How does a binder grip a surface where oily and charged groups sit side by side? This site, on a tetratricopeptide repeat protein from Flavobacteriaceae, mixes aromatic rings and leucines with acidic side chains, mostly along helices. Covering the nonpolar parts is generally favorable, but a charge cut off from water needs a new partner. The binder is a nanobody, numbered sequentially along its chain.

Target sequence: MEPHFDGLEFELSFAYNHLGQYEKAILILKRAIENNPKYFYFYRELGFSYKNLNRIEKAEKTYRKGIKMSNNNFEKSEMAINMAQSYFELRNKEKFDEWAKLTKKYAKKGSRYAQFIDLFEQKWNEK

Starting nanobody: QVQLQESGGGLVQPGGSLRLSCAASGSISSFSQLGWYRQAPGKQRELVAAILRDGTAAYADSVKGRFTISRDNAKNTVYLQMNSLKPEDTAVYYCTARRSFEKPPYWGQGTQVTVSS

Backbone model:
């Protein structure tokens, strides 16, 4: 695995994010981005950390950078669905529609992320 | 492909100790992260401890100071030492092993831990 040295920082931040210790993950990821600003996995995890702390504006900026850096449509859709979910929770229809459209742009038709968007759209009038 | 088998679970009184073991069918030295998740009835699975290739460990706040994750690469085994057990620790405990960030980890079958007075 070629990312061995940067991989250890990512592995620790990944563990902290899954432990719900988002502030610890953010500290590591910000430093990791300073040292390797084009490694898209750091932006994915940092956006996830900000989202879970309800720092939605920072999450959005971070995910936009991660999407710009990624060469993989699945990865782009994974980041975009997080923002669509966030704006669904906030009942911000304009932003939800924007990120839902972006999610579907990158997601395969019929995929899990496309299905999640359809579910969110269905539930919009129920919430 | 690696298979993981947990053992060491059981019934224990509050304040007691248990040691969980997770035997892997192949080498664990190359895995980037080994971990223990738990799932209580009606709750989502949660990571409680992780250990990296270099031996660095991280713990959930709810178990820090009471649980210790360790690895024995020679025996291809991961351990979870659980001390000062509380009823809240009652769950099925799953061992995990992760090779890369792009792929899901391997999961064990789980072992039941029940802490009851």
């Amino acid at each position: 695995m070629e990312p061995h040295f940067d991989g250890l920082e990512f592995e620790l931040s990944f563990a902290y994010n899954h432990l719900g210790q988002y502030e610890k993950a953010i500290l590591i990821l910000k430093r990791a981005i300073e040292n390797n600003p084009k490694y898209f996995y750091f932006y994915r995890e940092l956006g996830f950390s900000y989202k879970n702390l309800n720092r939605i504006e920072k999450a959005e900026k971070t995910y936009r950078k991660g999407i710009k850096m990624s060469n993989n449509n699945f990865e782009k859709s994974e980041m975009a669905i997080n923002m669509a979910q966030s704006y669904f929770e906030l009942r911000n229809k304009e932003k939800f529609d924007e990120w839902a459209k972006l999610t579907k742009k990158y997601a395969k038709k019929g995929s899990r992320y496309a299905q999640f968007i359809d579910l969110f759209e269905q539930k919009w009038n129920e919430k | 492909q690696v298979q993981l088998q947990e053992s060491g679970g059981g019934l224990v009184q509050p304040g007691g100790s248990l040691r969980l073991s997770c035997a892997a069918s192949g080498s664990i030295s190359s895995f980037s992260q080994l971990g223990w998740y738990r799932q209580a009835p009606g709750k989502q699975r949660e990571l409680v401890a992780a250990i990296l290739r270099d031996g660095t460990a991280a713990y959930a706040d709810s178990v820090k100071g009471r649980f210790t994750i360790s690895r024995d690469n020679a025996k291809n085994t991961v351990y979870l030492q659980m001390n000062s057990l509380k009823p809240e620790d009652t769950a099925v405990y799953y061992c995990t092993a992760r090779r890369s960030f792009e792929k899901p980890p391997y999961w064990g079958q789980g072992t039941q831990v029940t802490v009851s007075s």

Nothing here rests on a binding measurement: every structure and every outcome is a prediction.

Round 1. What does swapping the nanobody's Ser32 to Lys, in CDR1, do?

Prediction: The variant scores above the starting design and is carried forward. Both residues rest against the target's Glu11. A positive charge may suit this acidic neighborhood, although no salt bridge appears.

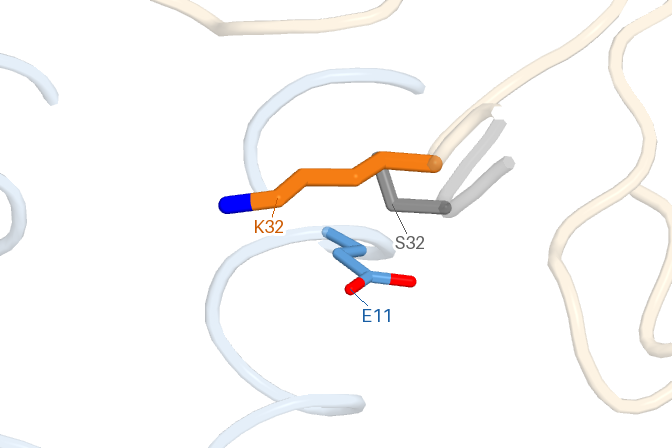
Ser32 to Lys beside the target's Glu11, with the old side chain gray, the new one orange and target residues blue. Dashes in these pictures mark polar contacts in a single prediction; the text goes by what most predictions agree on, which may be fewer bonds.

Round 2. How does the design respond to Phe101 to Asn, in CDR3?

Prediction: It scores far below the best design so far, and the swap is dropped. Phe101 lies against the target's Phe10, Glu11 and Phe14, and its backbone hydrogen-bonds to Arg44. With Asn, the nanobody cannot be placed reliably. A polar amide may be a poor neighbor for those rings.

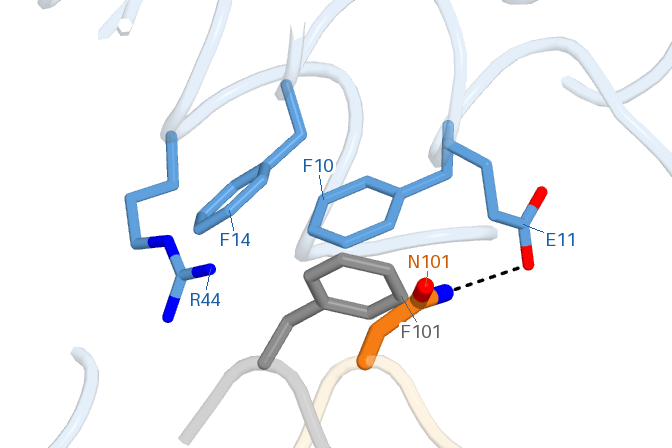
Phe101 to Asn, with the target's Phe10, Glu11, Phe14 and Arg44.

Round 3. What about Phe101 to Val together with Glu102 to Ser, both in CDR3?

Prediction: The pair scores above the best design so far, and both stay. Val101 still touches the target's Phe10, Glu11 and Phe14, while its backbone hydrogen bond moves from Arg44 to Glu11. Ser102 stays against the target's Tyr41 without the glutamate's hydrogen bond. The nanobody's Asp61 gains a hydrogen bond to Gln21, and its Arg53 loses a salt bridge to Glu11. Shedding a negative charge near an acidic surface may help, but the swaps cannot be credited separately.

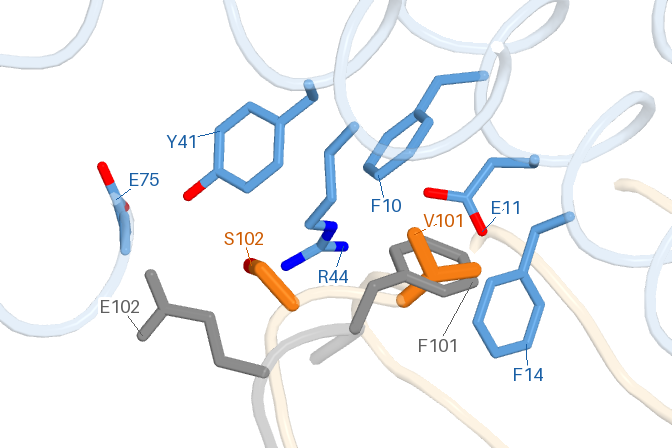
Phe101 to Val and Glu102 to Ser, near the target's Phe10, Glu11, Phe14 and Tyr41.

Round 4. What follows from Ala50 to Asp and Tyr59 to Arg in CDR2, plus Val101 to Ala?

Prediction: This set scores far below the best design so far and is discarded. No dependable complex emerges. Beforehand, Ala50 grazes the target's Ala15, Tyr59 bonds to Gln21 through its backbone, and Val101 meets Phe10, Glu11 and Phe14. A charge beside nonpolar Ala15 is one plausible culprit.

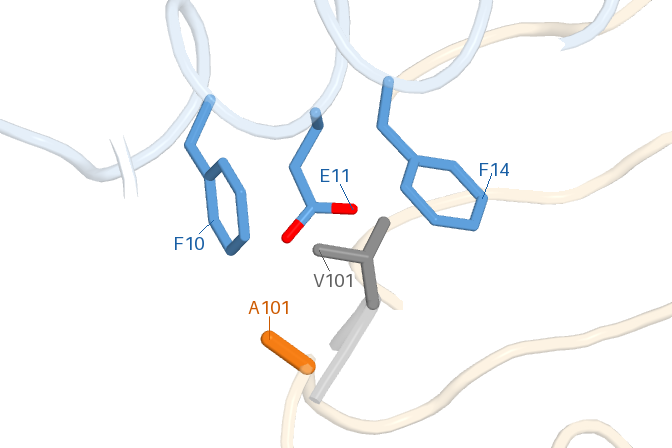
Val101 to Ala, laid onto the earlier design's pose, with the target's Phe10, Glu11 and Phe14.

Round 5. And Val101 to Gly, by itself?

Prediction: Glycine scores above valine and joins the best design so far. It gives up the side-chain contacts but keeps the backbone hydrogen bond to the target's Glu11. The nanobody's Gln33 and Ser100 gain hydrogen bonds to Glu11, and Ser102 reaches Phe10. The loop perhaps settles better without a side chain here, so lost bulk alone is unlikely to explain round 2.

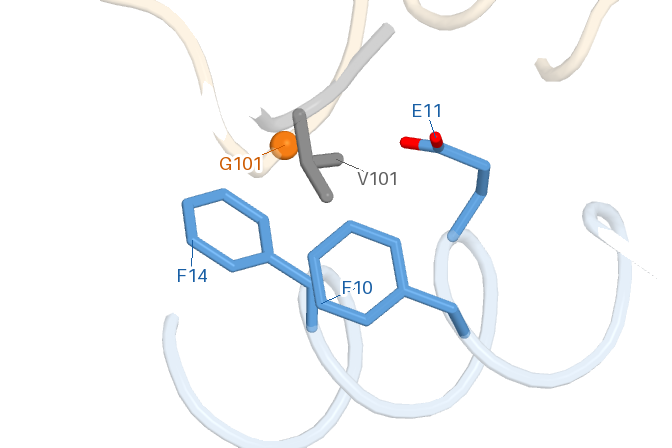
Val101 to Gly, with the target's Phe10, Glu11 and Phe14.

Round 6. How does Arg98 to Lys, in CDR3, fare?

Prediction: It scores far below the best design so far, so Arg stays. Both residues contact the target's Phe14, and Lys adds a salt bridge to Glu11. The nanobody's Lys32 and Leu47 also gain contacts, with the Asp6 backbone and Ala15 respectively. However, Gln33 and Ser100 lose their new hydrogen bonds to Glu11, and Ser102 leaves Phe10. In this setting, Lys may compete with them for the carboxylate.

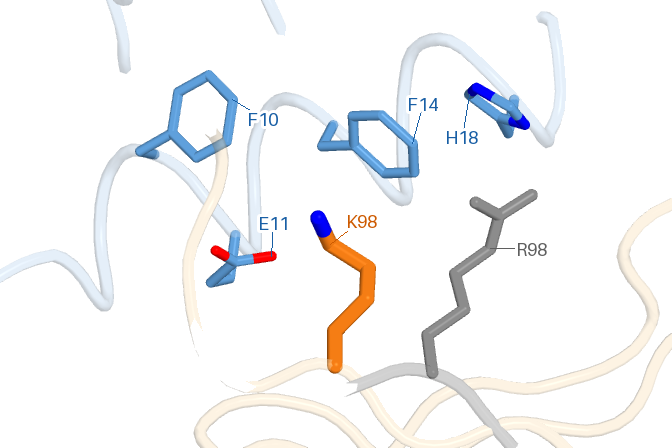
Arg98 to Lys, with the target's Phe10, Glu11, Phe14 and His18.

Round 7. What happens with Ala50 to Pro, Tyr59 to Arg and, in CDR3, Ser100 to Ile?

Prediction: The combination scores far below the best design so far and is set aside. Pro50 presses against the target's Ala15 and Leu19, and Arg59 keeps the backbone bond to Gln21. Ile100 only brushes Glu11, where serine made a hydrogen bond, and the nanobody's Gln33 loses its bond to the Glu11 backbone. These losses, or backbone strain from proline, could outweigh the extra packing.

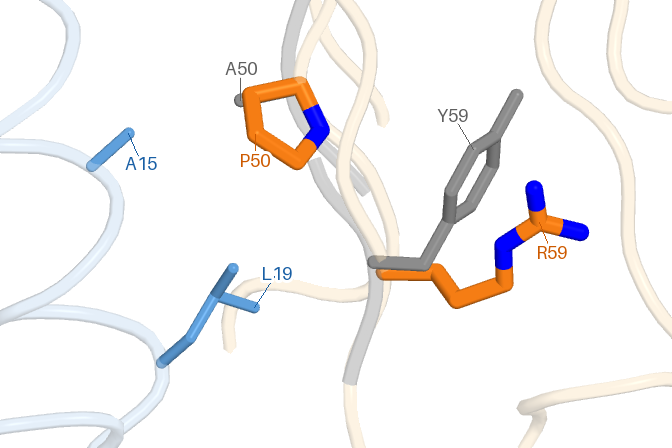
Tyr59 to Arg and Ala50 to Pro, with the target's Ala15 and Leu19.

Round 8. What if Arg98 to Lys comes with Ser100 to Pro?

Prediction: The result scores below the best design so far, and neither swap is kept. Lys98 again bridges to the target's Glu11 and touches Phe14, while Lys32 gains Leu8 and Leu47 gains Ala15. But Pro100 has no lasting contact, Gly101 loses its bond to Glu11, and Ser102 leaves Phe10 and Tyr41. Proline may be bending this stretch away from the target.

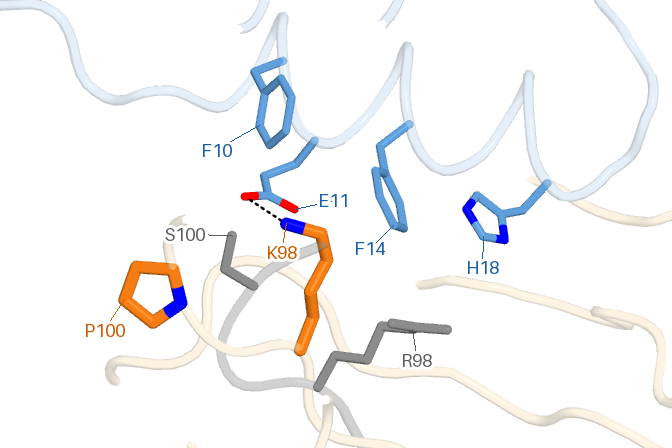
Arg98 to Lys and Ser100 to Pro, with the target's Phe10, Glu11, Phe14 and His18.

Round 9. How do Ala58 to Leu in CDR2, Gly101 to Phe and Ser102 to Arg work together?

Prediction: They score far below the best design so far and are dropped. Leu58 adds the target's Leu12 to its Tyr16 contact, and Phe101 covers Phe10, Glu11 and Phe14. Arg102 hydrogen-bonds to Tyr41 and forms a salt bridge with Glu75, while Arg53 regains its bridge to Glu11. Yet the nanobody's Gln33, Gly101 position and framework Tyr37 lose hydrogen bonds, the first two to Glu11 and the third to His18. The added bulk may shift the whole fit.

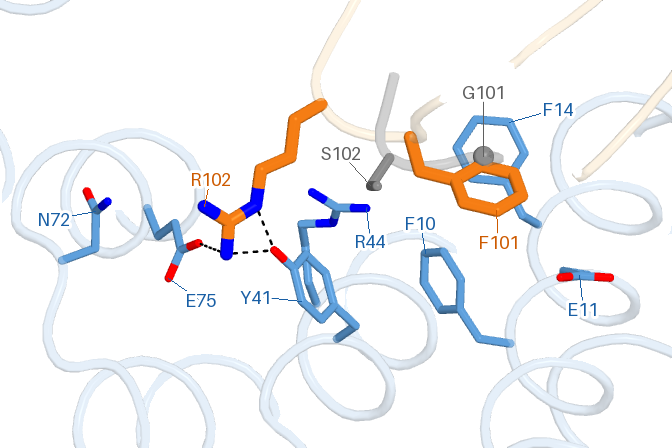
Gly101 to Phe and Ser102 to Arg, near the target's Phe10, Glu11, Phe14, Tyr41 and Glu75.

Round 10. What comes of Gln33 to Leu in CDR1, Ala58 to Val and Arg98 to Lys?

Prediction: This trio scores above the best design so far, and all are carried forward. Leu33 trades hydrogen bonds with the target's Glu11 for packing across Glu11, Phe14 and Ala15. Val58 reaches Leu19 as well as Tyr16. Lys98 touches Phe14, now without a salt bridge. The nanobody's Lys32 gains Leu8 and hydrogen bonds to the backbone of Phe5 and Gly7, while the Asp61–Gln21, Ser100–Glu11 and Ser102–Phe10 contacts go. Better nonpolar coverage probably helps, though no swap is isolated. Compared with round 6, the effect of Lys98 seems to depend on its companions.

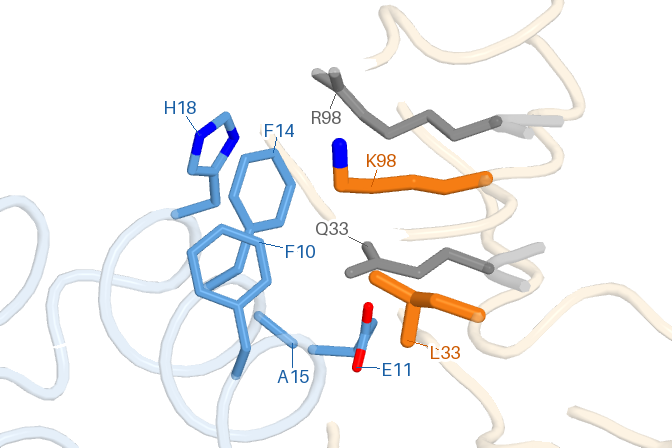
Gln33 to Leu and Arg98 to Lys, near the target's Glu11, Phe14 and Ala15.

Round 11. Where do Ala50 to Lys and Ser102 to Arg lead?

Prediction: The variant scores far below the best design so far and is discarded. Its position on the target is uncertain. Beforehand, Ala50 lightly meets the target's Ala15, and Ser102 hydrogen-bonds to Glu2 and Tyr41. Either long, charged replacement might not fit, and both positions have changed in earlier low-scoring combinations.

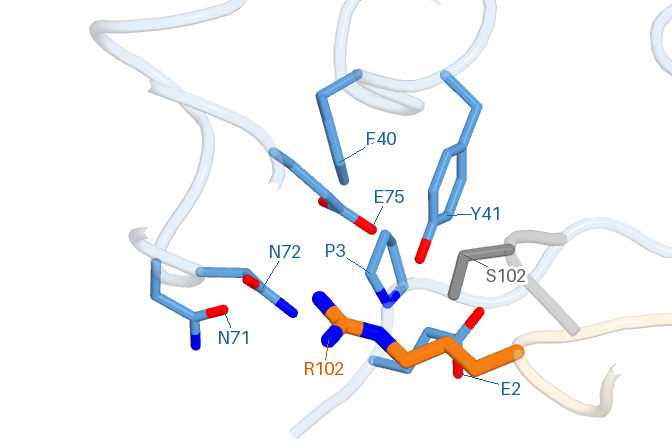
Ser102 to Arg, laid onto the earlier design's pose, near the target's Glu2, Tyr41 and Glu75.

Round 12. What is the effect of Leu33 to His with Val58 to Ile?

Prediction: The two score far below the best design so far and are not kept. The model finds no trustworthy arrangement. A rigid polar ring may fit poorly where Leu33 meets the target's Glu11, Phe14 and Ala15, or Ile may crowd Tyr16 and Leu19.

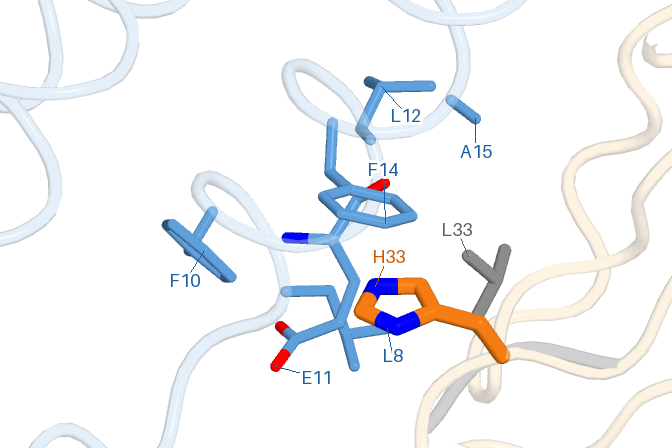
Leu33 to His, laid onto the earlier design's pose, near the target's Glu11, Phe14 and Ala15.

Round 13. How about Val58 to Pro and Tyr59 to Leu?

Prediction: The pair scores about level with the best design so far, which stands. Pro58 adds the target's Leu12 to Tyr16 and Leu19, and the nanobody's Leu52 gains Leu8, with no evident benefit. Leu59 keeps the bond to Gln21, presumably because it comes from the backbone.

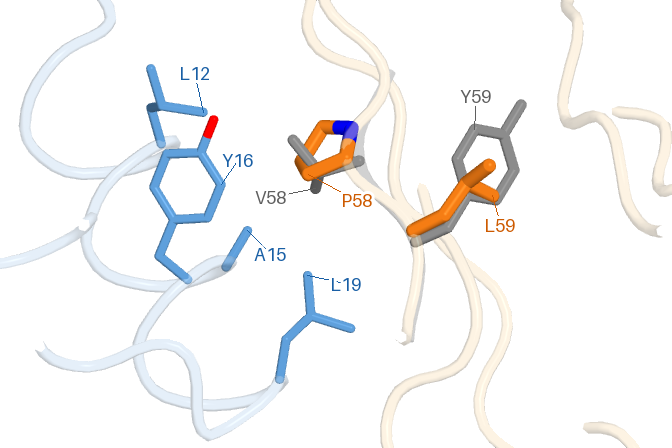
Val58 to Pro and Tyr59 to Leu, with the target's Leu12, Ala15, Tyr16 and Leu19.

Round 14. What does Pro104 to Asp, in CDR3, change?

Prediction: The design scores much the same, and Pro stays. Neither residue makes lasting contact with the target, which probably explains the indifference.

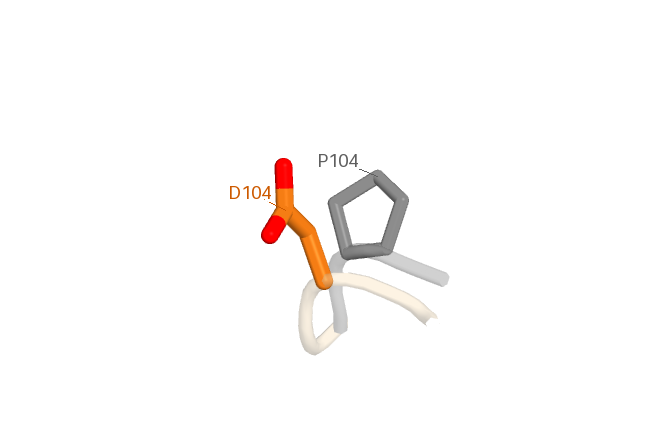
Pro104 to Asp, with no target residue close enough to be drawn.

Round 15. What happens on swapping Arg53 to Ser, in CDR2?

Prediction: Serine scores roughly even with arginine and is not adopted. Contact with the target's Leu8 fades, and the nanobody's Ser102 loses its hydrogen bond to Glu2. Neither interaction appears essential.

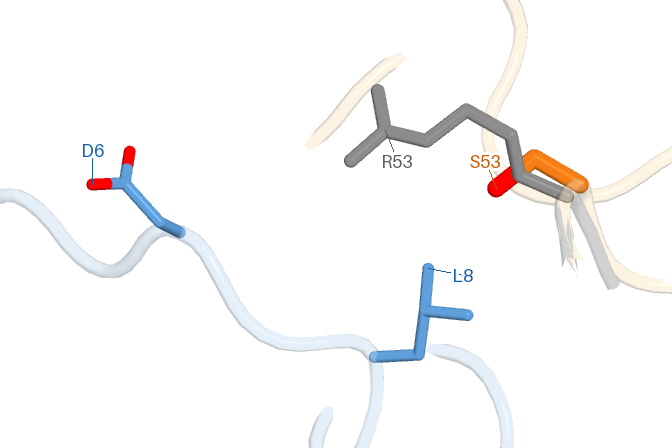
Arg53 to Ser, with the target's Asp6 and Leu8.

The best design overall comes from round 10. It carries Lys32, Leu33, Val58, Lys98, Gly101 and Ser102, scores far above the start, and has a confidently predicted interface.

Final nanobody: QVQLQESGGGLVQPGGSLRLSCAASGSISSFKLLGWYRQAPGKQRELVAAILRDGTAVYADSVKGRFTISRDNAKNTVYLQMNSLKPEDTAVYYCTAKRSGSKPPYWGQGTQVTVSS

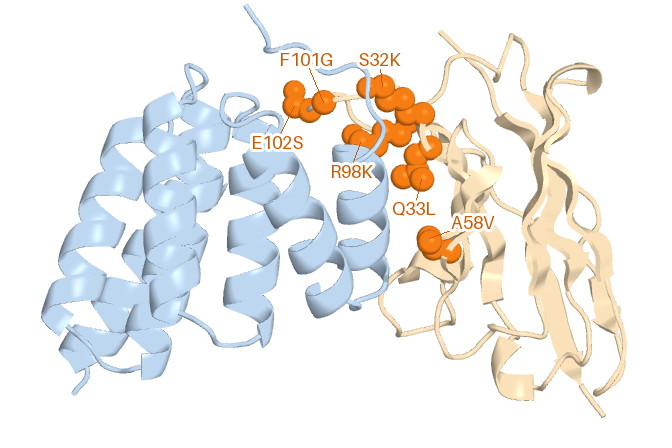
The final complex, with the target pale blue, the nanobody pale orange and the side chains that differ from the start as orange spheres.

What does this target want? The predictions favor moderately sized nonpolar side chains along its helical face: the nanobody's Leu33 over Phe14 and Ala15, Leu47 against Ala15, His18 and Leu19, Leu52 by Leu12, and Val or Pro at 58 against Tyr16 and Leu19. Around that core, they favor Lys32 reaching the backbone of the target's Phe5 and Gly7, and they retain hydrogen bonds from Tyr37 to His18 and from the backbone of position 59 to Gln21. In CDR3 they favor Gly101 and a small polar Ser102 near the target's Glu2 and Tyr41. Lys98 beside Phe14 is favored only in company with Leu33 and Val58.

The predictions argue against Asn101 and, less certainly because these came in combinations, against replacing Ala50 or Ser100, or introducing His33, Arg59 or Arg102. Extra contacts, salt bridges included, are not enough to improve a design, especially when existing hydrogen bonds are lost along the way.